Antibody substitutions at a helix and strand site on a stress responsive protein

An arginine on a helix, with a second in the loop just beyond it, gives this site a positively charged edge beside a patch of valines and isoleucine. The target is a stress responsive protein from Bacteroidota, possibly a single domain of it, and the binder is an antibody Fv. All structures and outcomes here are computed, and no affinity has been measured.

Target sequence: MIRHIVMFKLKQEYSAEEKAKYAAEIKEKLVMLPAKIPVIKKYEVGLDVLQTDRSYDIVLIAEFEDIKALDKYTVHPDHQEAVVLIRKHRNEIAVLDYKF

Starting design: VH: DVQLQESGPSLVKPSQTLSLTCSVTGDFFFDDFWSWIRKFPGNRLEYMGYVLYSGGEEYNPSLKSRISITRDTSKNQYYLDLNSVTTEDTATYYCANQLDYYWGQGTLVTVSA VL: DIVLTQSPATLSVTPGNSVSLSCRASQSVGTHLHWYQQKSHESPRLLIKAANLRASGIPSRFSGSGSGTDFTLSINSVETEDFGMYFCQQMHDLLFTFGGGTKLEIK

Computed backbone of the complex, before any changes:
């Protein structure tokens, strides 16, 4: 199994209202993916609640059978649409993938 | 913002390996398709394949026996190797990222004795 | 493989007139169809993404329509700067294939 963890920060010029709006929009897009992408075993999207200088804004935690399944997720058309939305609003990204 | 630039030889002899480098300035996005595309004389475009930041790749079936696309994330570069070239591989070669639609300027490679 | 068939192969037009370019996919690509313009000695330039969304900086005389298998690029009141090659590309399947292109030339 592979656990895929992605965190991203939204653009720094966004107001708190804009960040909340776009984070909710991104979460809504992402949570629809498990129904469309069969290789997803577990899938969680969280929004940060502390909002400190060290905080990211959004986290995705997903599980896949193996790296091939992760690649199928990465290239999926519905995932591509989510990436386009995320890139429009994100300033930074961090990724961690590990076997368990 | 991302900028892409192709580099490599402009002339390659038949039966040799064509090797090109794409240098990425800016973000080498984890979630994009780092692609090689070529334009033949006569203006036909062919999608050759891509490599992901993770190292996963996909190739055009017509090239699958001769093509390799790799990357070096520490250098912000990815590469094309096309083995056993013929004069039919003469084309302008582009590197591109697909989700932001940035393209390099293209490099003409002539395959000739 | 998804094959994209563009028609016509060549389209001659007098500046000021309007044209439509066709792209037909061998199987459904949803709305994951993009249009590019390529002039001589230049890299392809994105015109329309996702079937009908104009890219940044593209004049309003360009528009796209369609979904599934049949797609159209429309150019209202063609200008002299519009002459060149036009390509469709699908990004629905793993191979992001291109159509054969349509050459737009002055009549």
């Amino acid at each position: 199994m592979i656990r895929h963890i992605v965190m991203f920060k939204l653009k720094q010029e966004y107001s708190a209202e804009e960040k909340a709006k776009y984070a909710a929009e991104i979460k809504e897009k992402l949570v629809m993916l498990p129904a469309k992408i069969p290789v997803i075993k577990k899938y969680e999207v969280g929004l940060d609640v502390l909002q400190t200088d060290r905080s990211y804004d959004i986290v995705l935690i997903a599980e896949f059978e193996d790296i091939k399944a992760l690649d199928k997720y990465t290239v999926h058309p519905d995932h591509q649409e989510a990436v386009v939305l995320i890139r429009k609003h994100r300033n930074e990204i961090a990724v961690l993938d590990y076997k368990f | 913002d991302v900028q892409l630039q192709e580099s490599g030889p402009s002339l390659v002899k038949p039966s040799q390996t064509l090797s090109l480098t794409c240098s990425v300035t800016g973000d080498f996005f984890f979630d994009d398709f780092w692609s090689w595309i070529r334009k033949f004389p006569g203006n036909r475009l062919e999608y050759m394949g891509y490599v992901l930041y993770s190292g996963g790749e996909e190739y055009n079936p017509s090239l699958k026996s001769r093509i390799s696309i790799t990357r070096d994330t520490s250098k912000n570069q990815y590469y094309l190797d096309l083995n056993s070239v013929t004069t039919e591989d003469t084309a302008t070669y582009y590197c591109a990222n697909q989700l932001d639609y940035y393209w390099g300027q293209g490099t003409l490679v002539t395959v000739s004795a | 493989d998804i094959v994209l068939t563009q028609s016509p192969a060549t389209l001659s037009v007098t500046p000021g007139n309007s044209v439509s370019l066709s792209c037909r996919a061998s199987q459904s690509v949803g709305t994951h169809l993009h249009w590019y313009q390529q002039k001589s000695h230049e890299s392809p330039r994105l015109l329309i993404k996702a079937a009908n969304l104009r890219a940044s900086g593209i004049p309003s005389r360009f528009s796209g329509s369609g979904s599934g298998t049949d797609f159209t690029l429309s150019i209202n009141s063609v200008e002299t700067e519009d002459f060149g090659m036009y390509f469709c590309q699908q990004m629905h399947d793993l191979l992001f294939t291109f159509g054969g292109g349509t050459k737009l030339e002055i009549k």

Binder residues are marked HC for heavy chain or LC for light chain and numbered sequentially along each chain; unmarked residues belong to the target. Initially, HC D31, HC D32 and HC D100 all form salt bridges with R87, HC F30 reaches the strands at H4 and V95, and HC F33, HC Y50 and LC L94 surround V75. Each variant is compared with the baseline, the best design so far.

Substituting F to W at LC position 96, in CDR-L3, leaves predicted binding about unchanged. The phenylalanine only grazes Q80, and the tryptophan finds no lasting contact. A few contacts disappear elsewhere, including the LC M91 backbone hydrogen bond to Q80, at no evident cost.

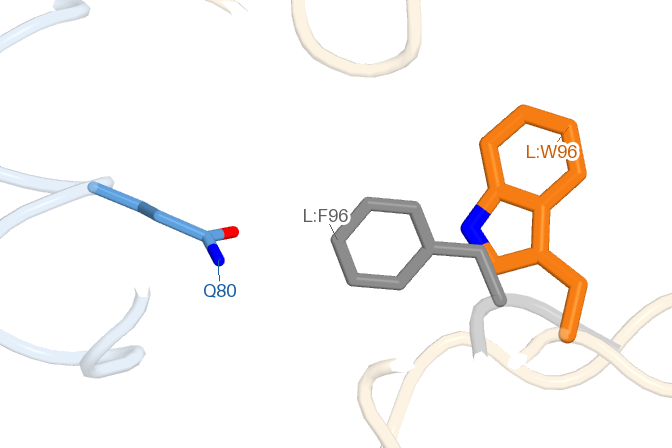
F to W at LC position 96 near Q80, with the old side chain gray, the new one orange and target residues blue. These views use one predicted model apiece and draw its polar contacts as dashes; the text follows the consensus of the predictions, so the two can differ.

With D to S at HC position 31, in CDR-H1, predicted affinity decreases sharply. The aspartate lies against V83 and pairs with both R87 and R90, whereas the serine variant has no reliable bound structure. Serine probably gives up the charge while offering too little surface in return.

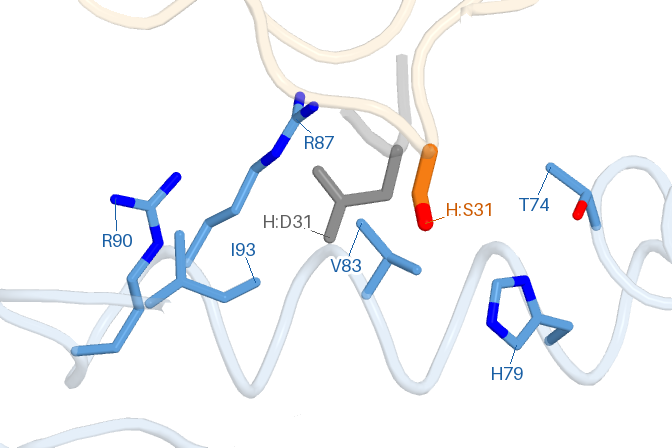
D to S at HC position 31, with V83, R87, R90 and I93.

Combining D to Y at HC position 32 with D to L at HC position 100, in CDR-H3, is computed to be strongly unfavorable. Both aspartates form salt bridges with R87, and the variant cannot be placed with confidence. Losing two partners of one arginine is a plausible cause, though their shares cannot be separated here.

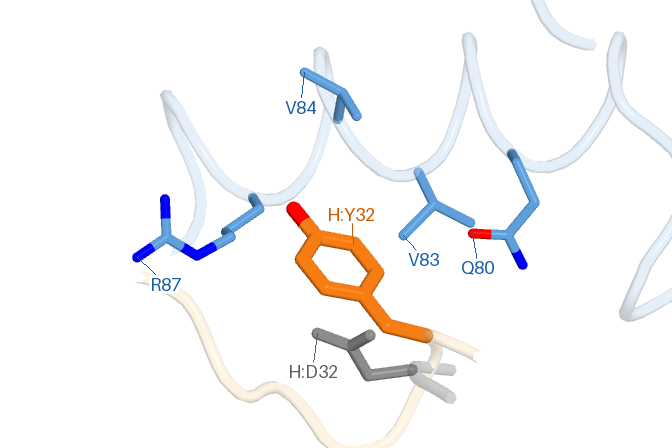
D to Y at HC position 32, with Q80, V83, V84 and R87.

Predicted binding is essentially unchanged by H to N at LC position 92, in CDR-L3. The histidine rests on P77 and the smaller asparagine just brushes it, suggesting that this contact contributes little.

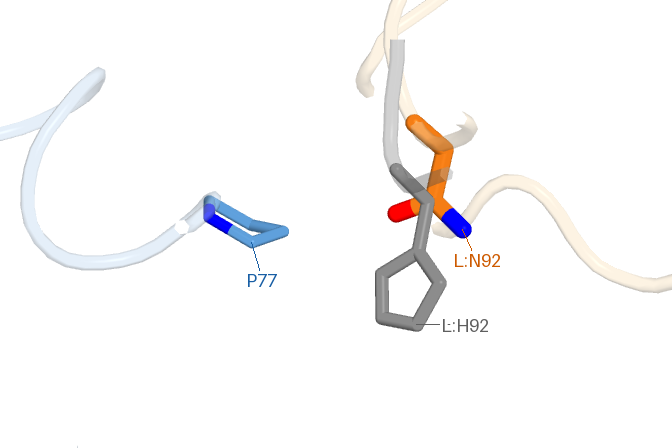
H to N at LC position 92, beside P77.

F to I at HC position 29, together with Y to F at HC position 50 in CDR-H2, is computed to be roughly neutral. Isoleucine keeps the contact with R87, phenylalanine keeps the one with V75, and HC D27 gains a salt bridge to R90. Both positions remain able to pack through nonpolar surface, which may explain the tolerance.

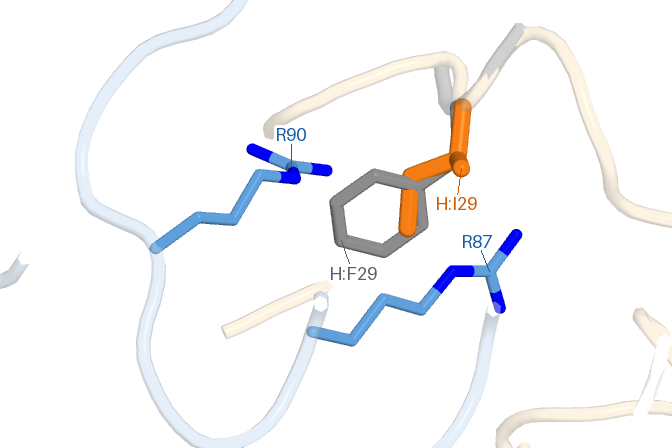
F to I at HC position 29, with R87 and R90.

For D to L at HC position 32 alone, predicted binding is reduced. The aspartate both touches R87 and pairs with its charge; with leucine, no dependable complex emerges. This baseline appears to need the acid, which neither nonacidic residue tried here can mimic.

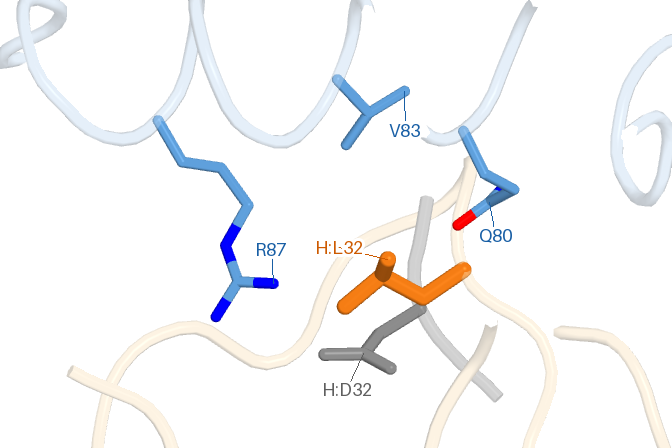
D to L at HC position 32, with Q80, V83 and R87.

H to F at LC position 92 makes no appreciable difference to predicted affinity. Phenylalanine sits on P77 much as histidine does, so this position seems indifferent to polarity.

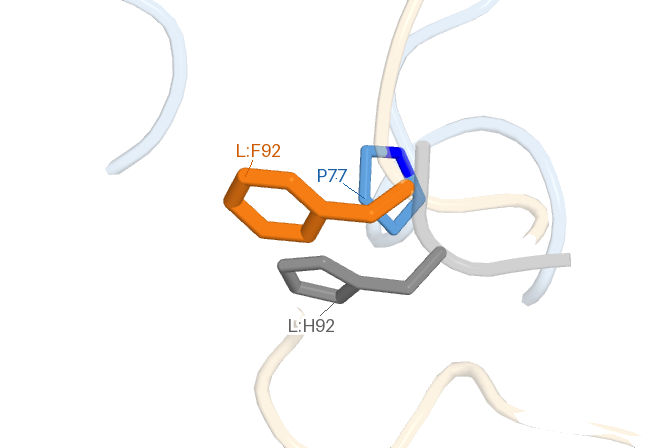
H to F at LC position 92, beside P77.

Predicted affinity increases with D to F at HC position 31, and this variant becomes the baseline. In place of salt bridges to R87 and R90, the ring contacts V6 and I93 on the strands and H79 and V83 on the helical side. HC D27 picks up R90, HC L99 shifts from V83 to V84, and HC D32 lets go of R87. Filling this largely hydrophobic recess apparently more than repays the lost charge pairs, something serine is too small to do.

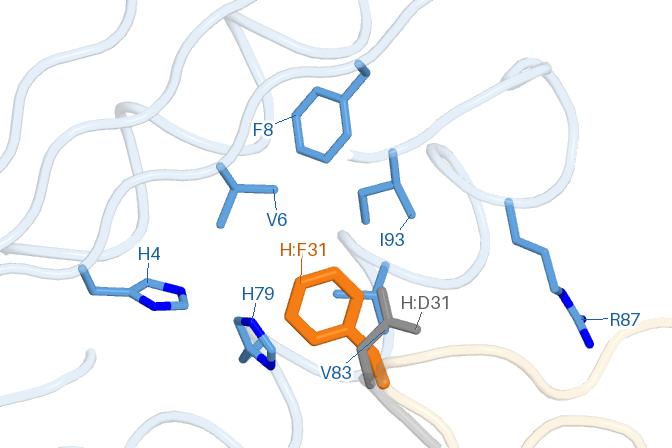
D to F at HC position 31, with V6, F8, H79, V83, R87 and I93.

D to T at HC position 100 brings a large decrease in predicted affinity. The aspartate lies along R87 and forms a salt bridge with it, while the threonine variant has no trustworthy binding mode. With HC positions 31 and 32 no longer pairing with R87, this acid is probably hard to spare.

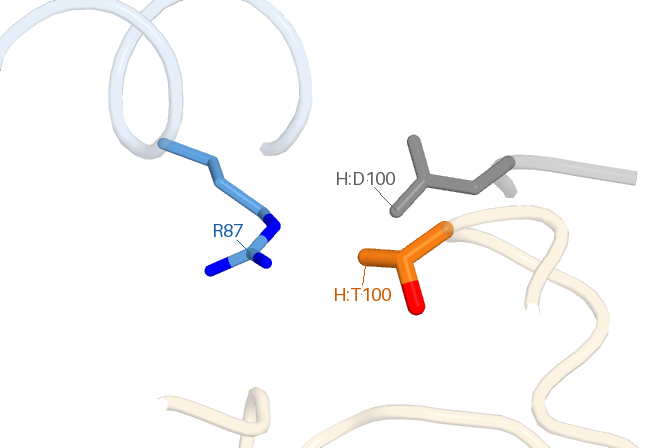
D to T at HC position 100, beside R87.

When F to M at HC position 29 accompanies L to I at HC position 52, predicted binding is greatly reduced. In the baseline, the phenylalanine covers V83, R87 and R90, and the leucine meets T74. The variant's placement is uncertain. Both substitutions stay hydrophobic, so shape may matter, but neither can be singled out.

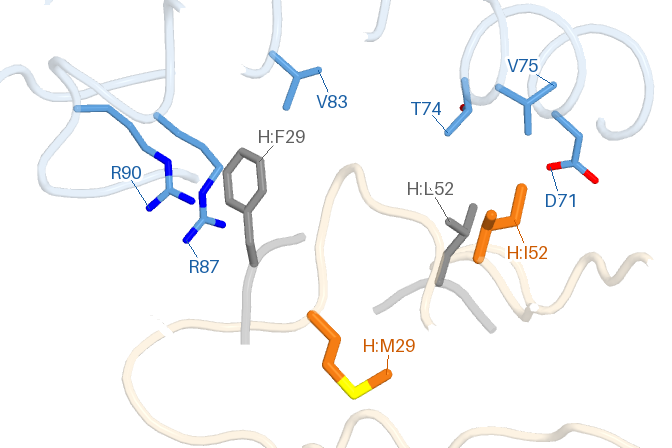
F to M at HC position 29 and L to I at HC position 52, with D71, T74, V75, V83, R87 and R90.

F to Y at LC position 96 is computed to be strongly favorable and is carried into the baseline. The phenylalanine now contacts V75, yet the tyrosine hardly reaches it. Elsewhere, HC F31 gains a backbone hydrogen bond to Q80, HC F29 reaches I93 and HC L52 meets D71, while the HC F31 contact with H79, the LC M91 bond to Q80 and the LC H92 contact with P77 are lost. The tyrosine's own contacts do not explain the gain. Its hydroxyl may help reseat the loops, but that is conjecture.

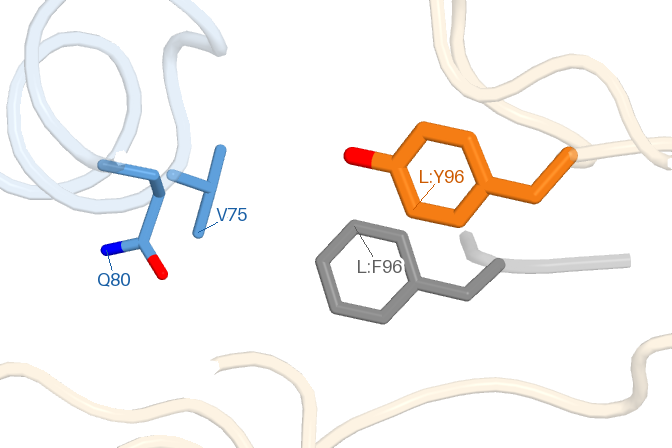
F to Y at LC position 96, with V75 and Q80.

Predicted affinity decreases with E to Q at HC position 58, in CDR-H2. The glutamate forms a salt bridge with K68, and the glutamine holds no consistent contact. Since the two are nearly the same size, charge is the likely difference.

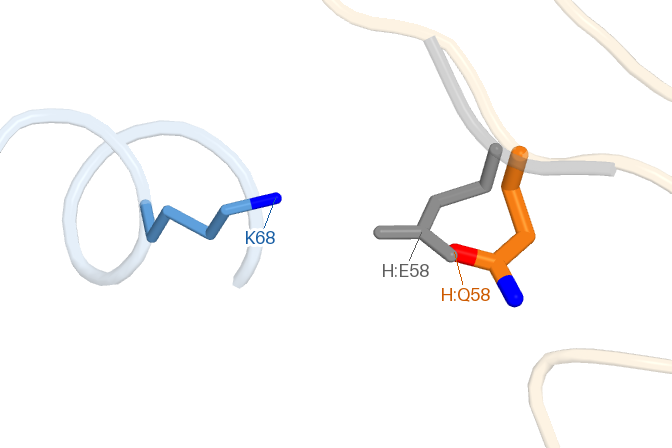
E to Q at HC position 58, near K68.

Pairing D to R at HC position 27 with Y to F at HC position 50 greatly reduces predicted binding. The baseline residues pair with R90 and pack against V75, respectively, and the variant yields no credible complex. Repulsion from R90 is the likelier cause, since an earlier variant tolerates HC F50, but neither substitution is tested alone.

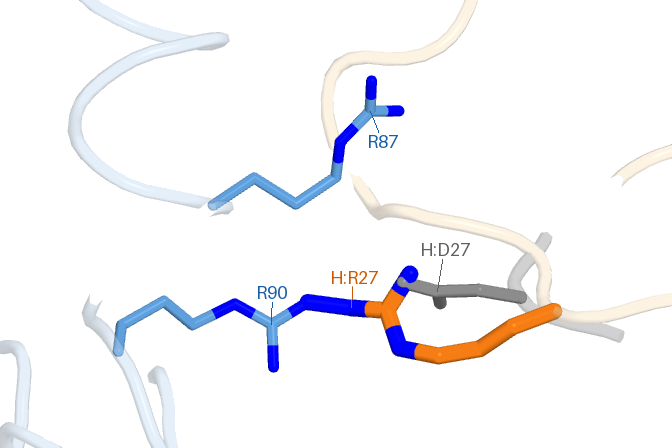
D to R at HC position 27, with R87 and R90.

F to R at HC position 31 plus L to M at HC position 52 is computed to be highly unfavorable. The phenylalanine packs against V6, V83 and I93, and the leucine against D71, T74 and V75; the variant's own contacts cannot be reliably assigned. A positive charge should suit a hydrophobic recess beside R87 poorly, although the methionine may also contribute.

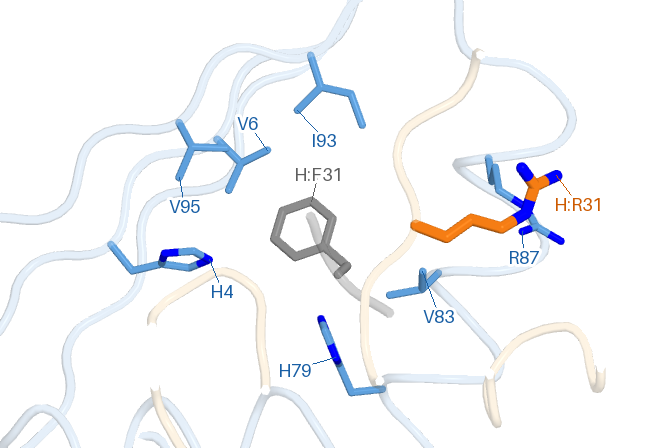
F to R at HC position 31, with the variant laid onto the earlier design's pose, among V6, H79, V83, R87 and I93.

With F to D at HC position 29, predicted binding is reduced. Packing against V83, R87, R90 and I93 gives way to salt bridges with both arginines. HC D32 also regains R87 and HC S54 bonds to D71, but HC F31 loses its hydrogen bond to Q80 and HC L99 leaves R87. Nonpolar coverage seems worth more here than added charge pairs, consistent with the earlier tolerance of isoleucine.

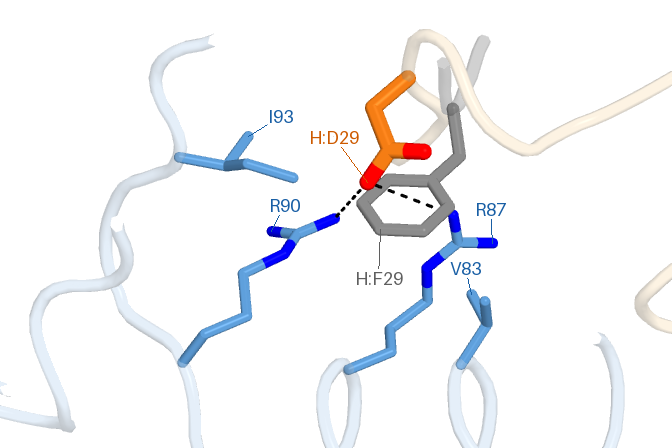
F to D at HC position 29, with V83, R87, R90 and I93.

F to Y at HC position 30 with G to S at HC position 56 improves predicted binding and becomes the baseline. The tyrosine keeps the phenylalanine's contact with V95 and adds I93. The serine hydrogen bonds to D71, which glycine scarcely approaches. Either or both could account for the improvement.

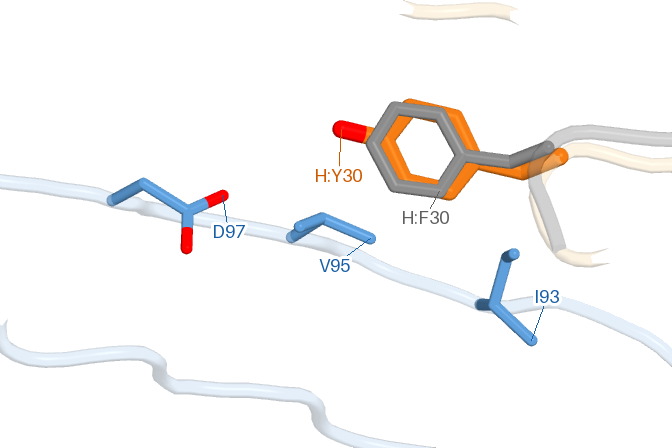
F to Y at HC position 30, with I93, V95 and D97.

That variant is the best overall, with a confidently modelled interface and predicted binding greatly improved over the start. It carries HC Y30, HC F31, HC S56 and LC Y96.

Final design: VH: DVQLQESGPSLVKPSQTLSLTCSVTGDFFYFDFWSWIRKFPGNRLEYMGYVLYSGSEEYNPSLKSRISITRDTSKNQYYLDLNSVTTEDTATYYCANQLDYYWGQGTLVTVSA VL: DIVLTQSPATLSVTPGNSVSLSCRASQSVGTHLHWYQQKSHESPRLLIKAANLRASGIPSRFSGSGSGTDFTLSINSVETEDFGMYFCQQMHDLLYTFGGGTKLEIK

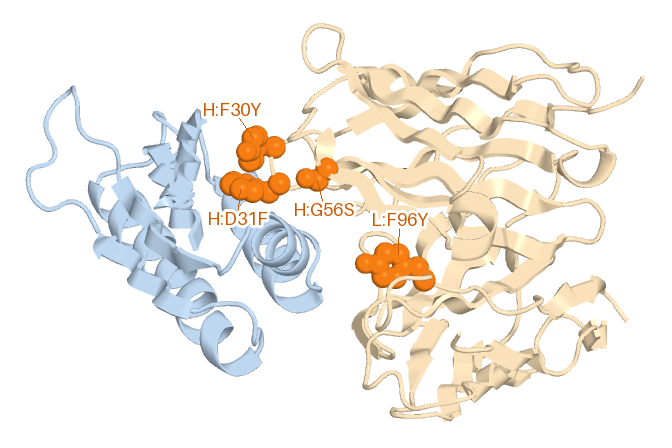
The whole final complex, with the target pale blue, the binder pale orange and side chains that differ from the start as orange spheres.

The predictions favor a hydrophobic center with acids around it. HC position 31 does best with phenylalanine against V6, V83 and I93, flanked by a bulky nonpolar residue at HC position 29 and an aromatic at HC position 30. HC F33, HC Y50, HC L52 and HC L99 cover the helical surface around T74, V75 and Q80. Acids are favored at HC position 100 for R87 and at HC position 58, which can reach K68, and probably at HC position 27 for R90. HC D32 is worth keeping, although its salt bridge comes and goes. Tyrosine is preferred at LC position 96, HC Y30 and HC S56 are supported as a pair, and LC position 92 is permissive.

The predictions argue against neutralizing those acids, shrinking HC position 31 to serine, or trading the packing at HC position 29 for salt bridges. On evidence from paired substitutions only, they also discourage arginine in CDR-H1 near R87 and R90, and call for care in reshaping HC L52.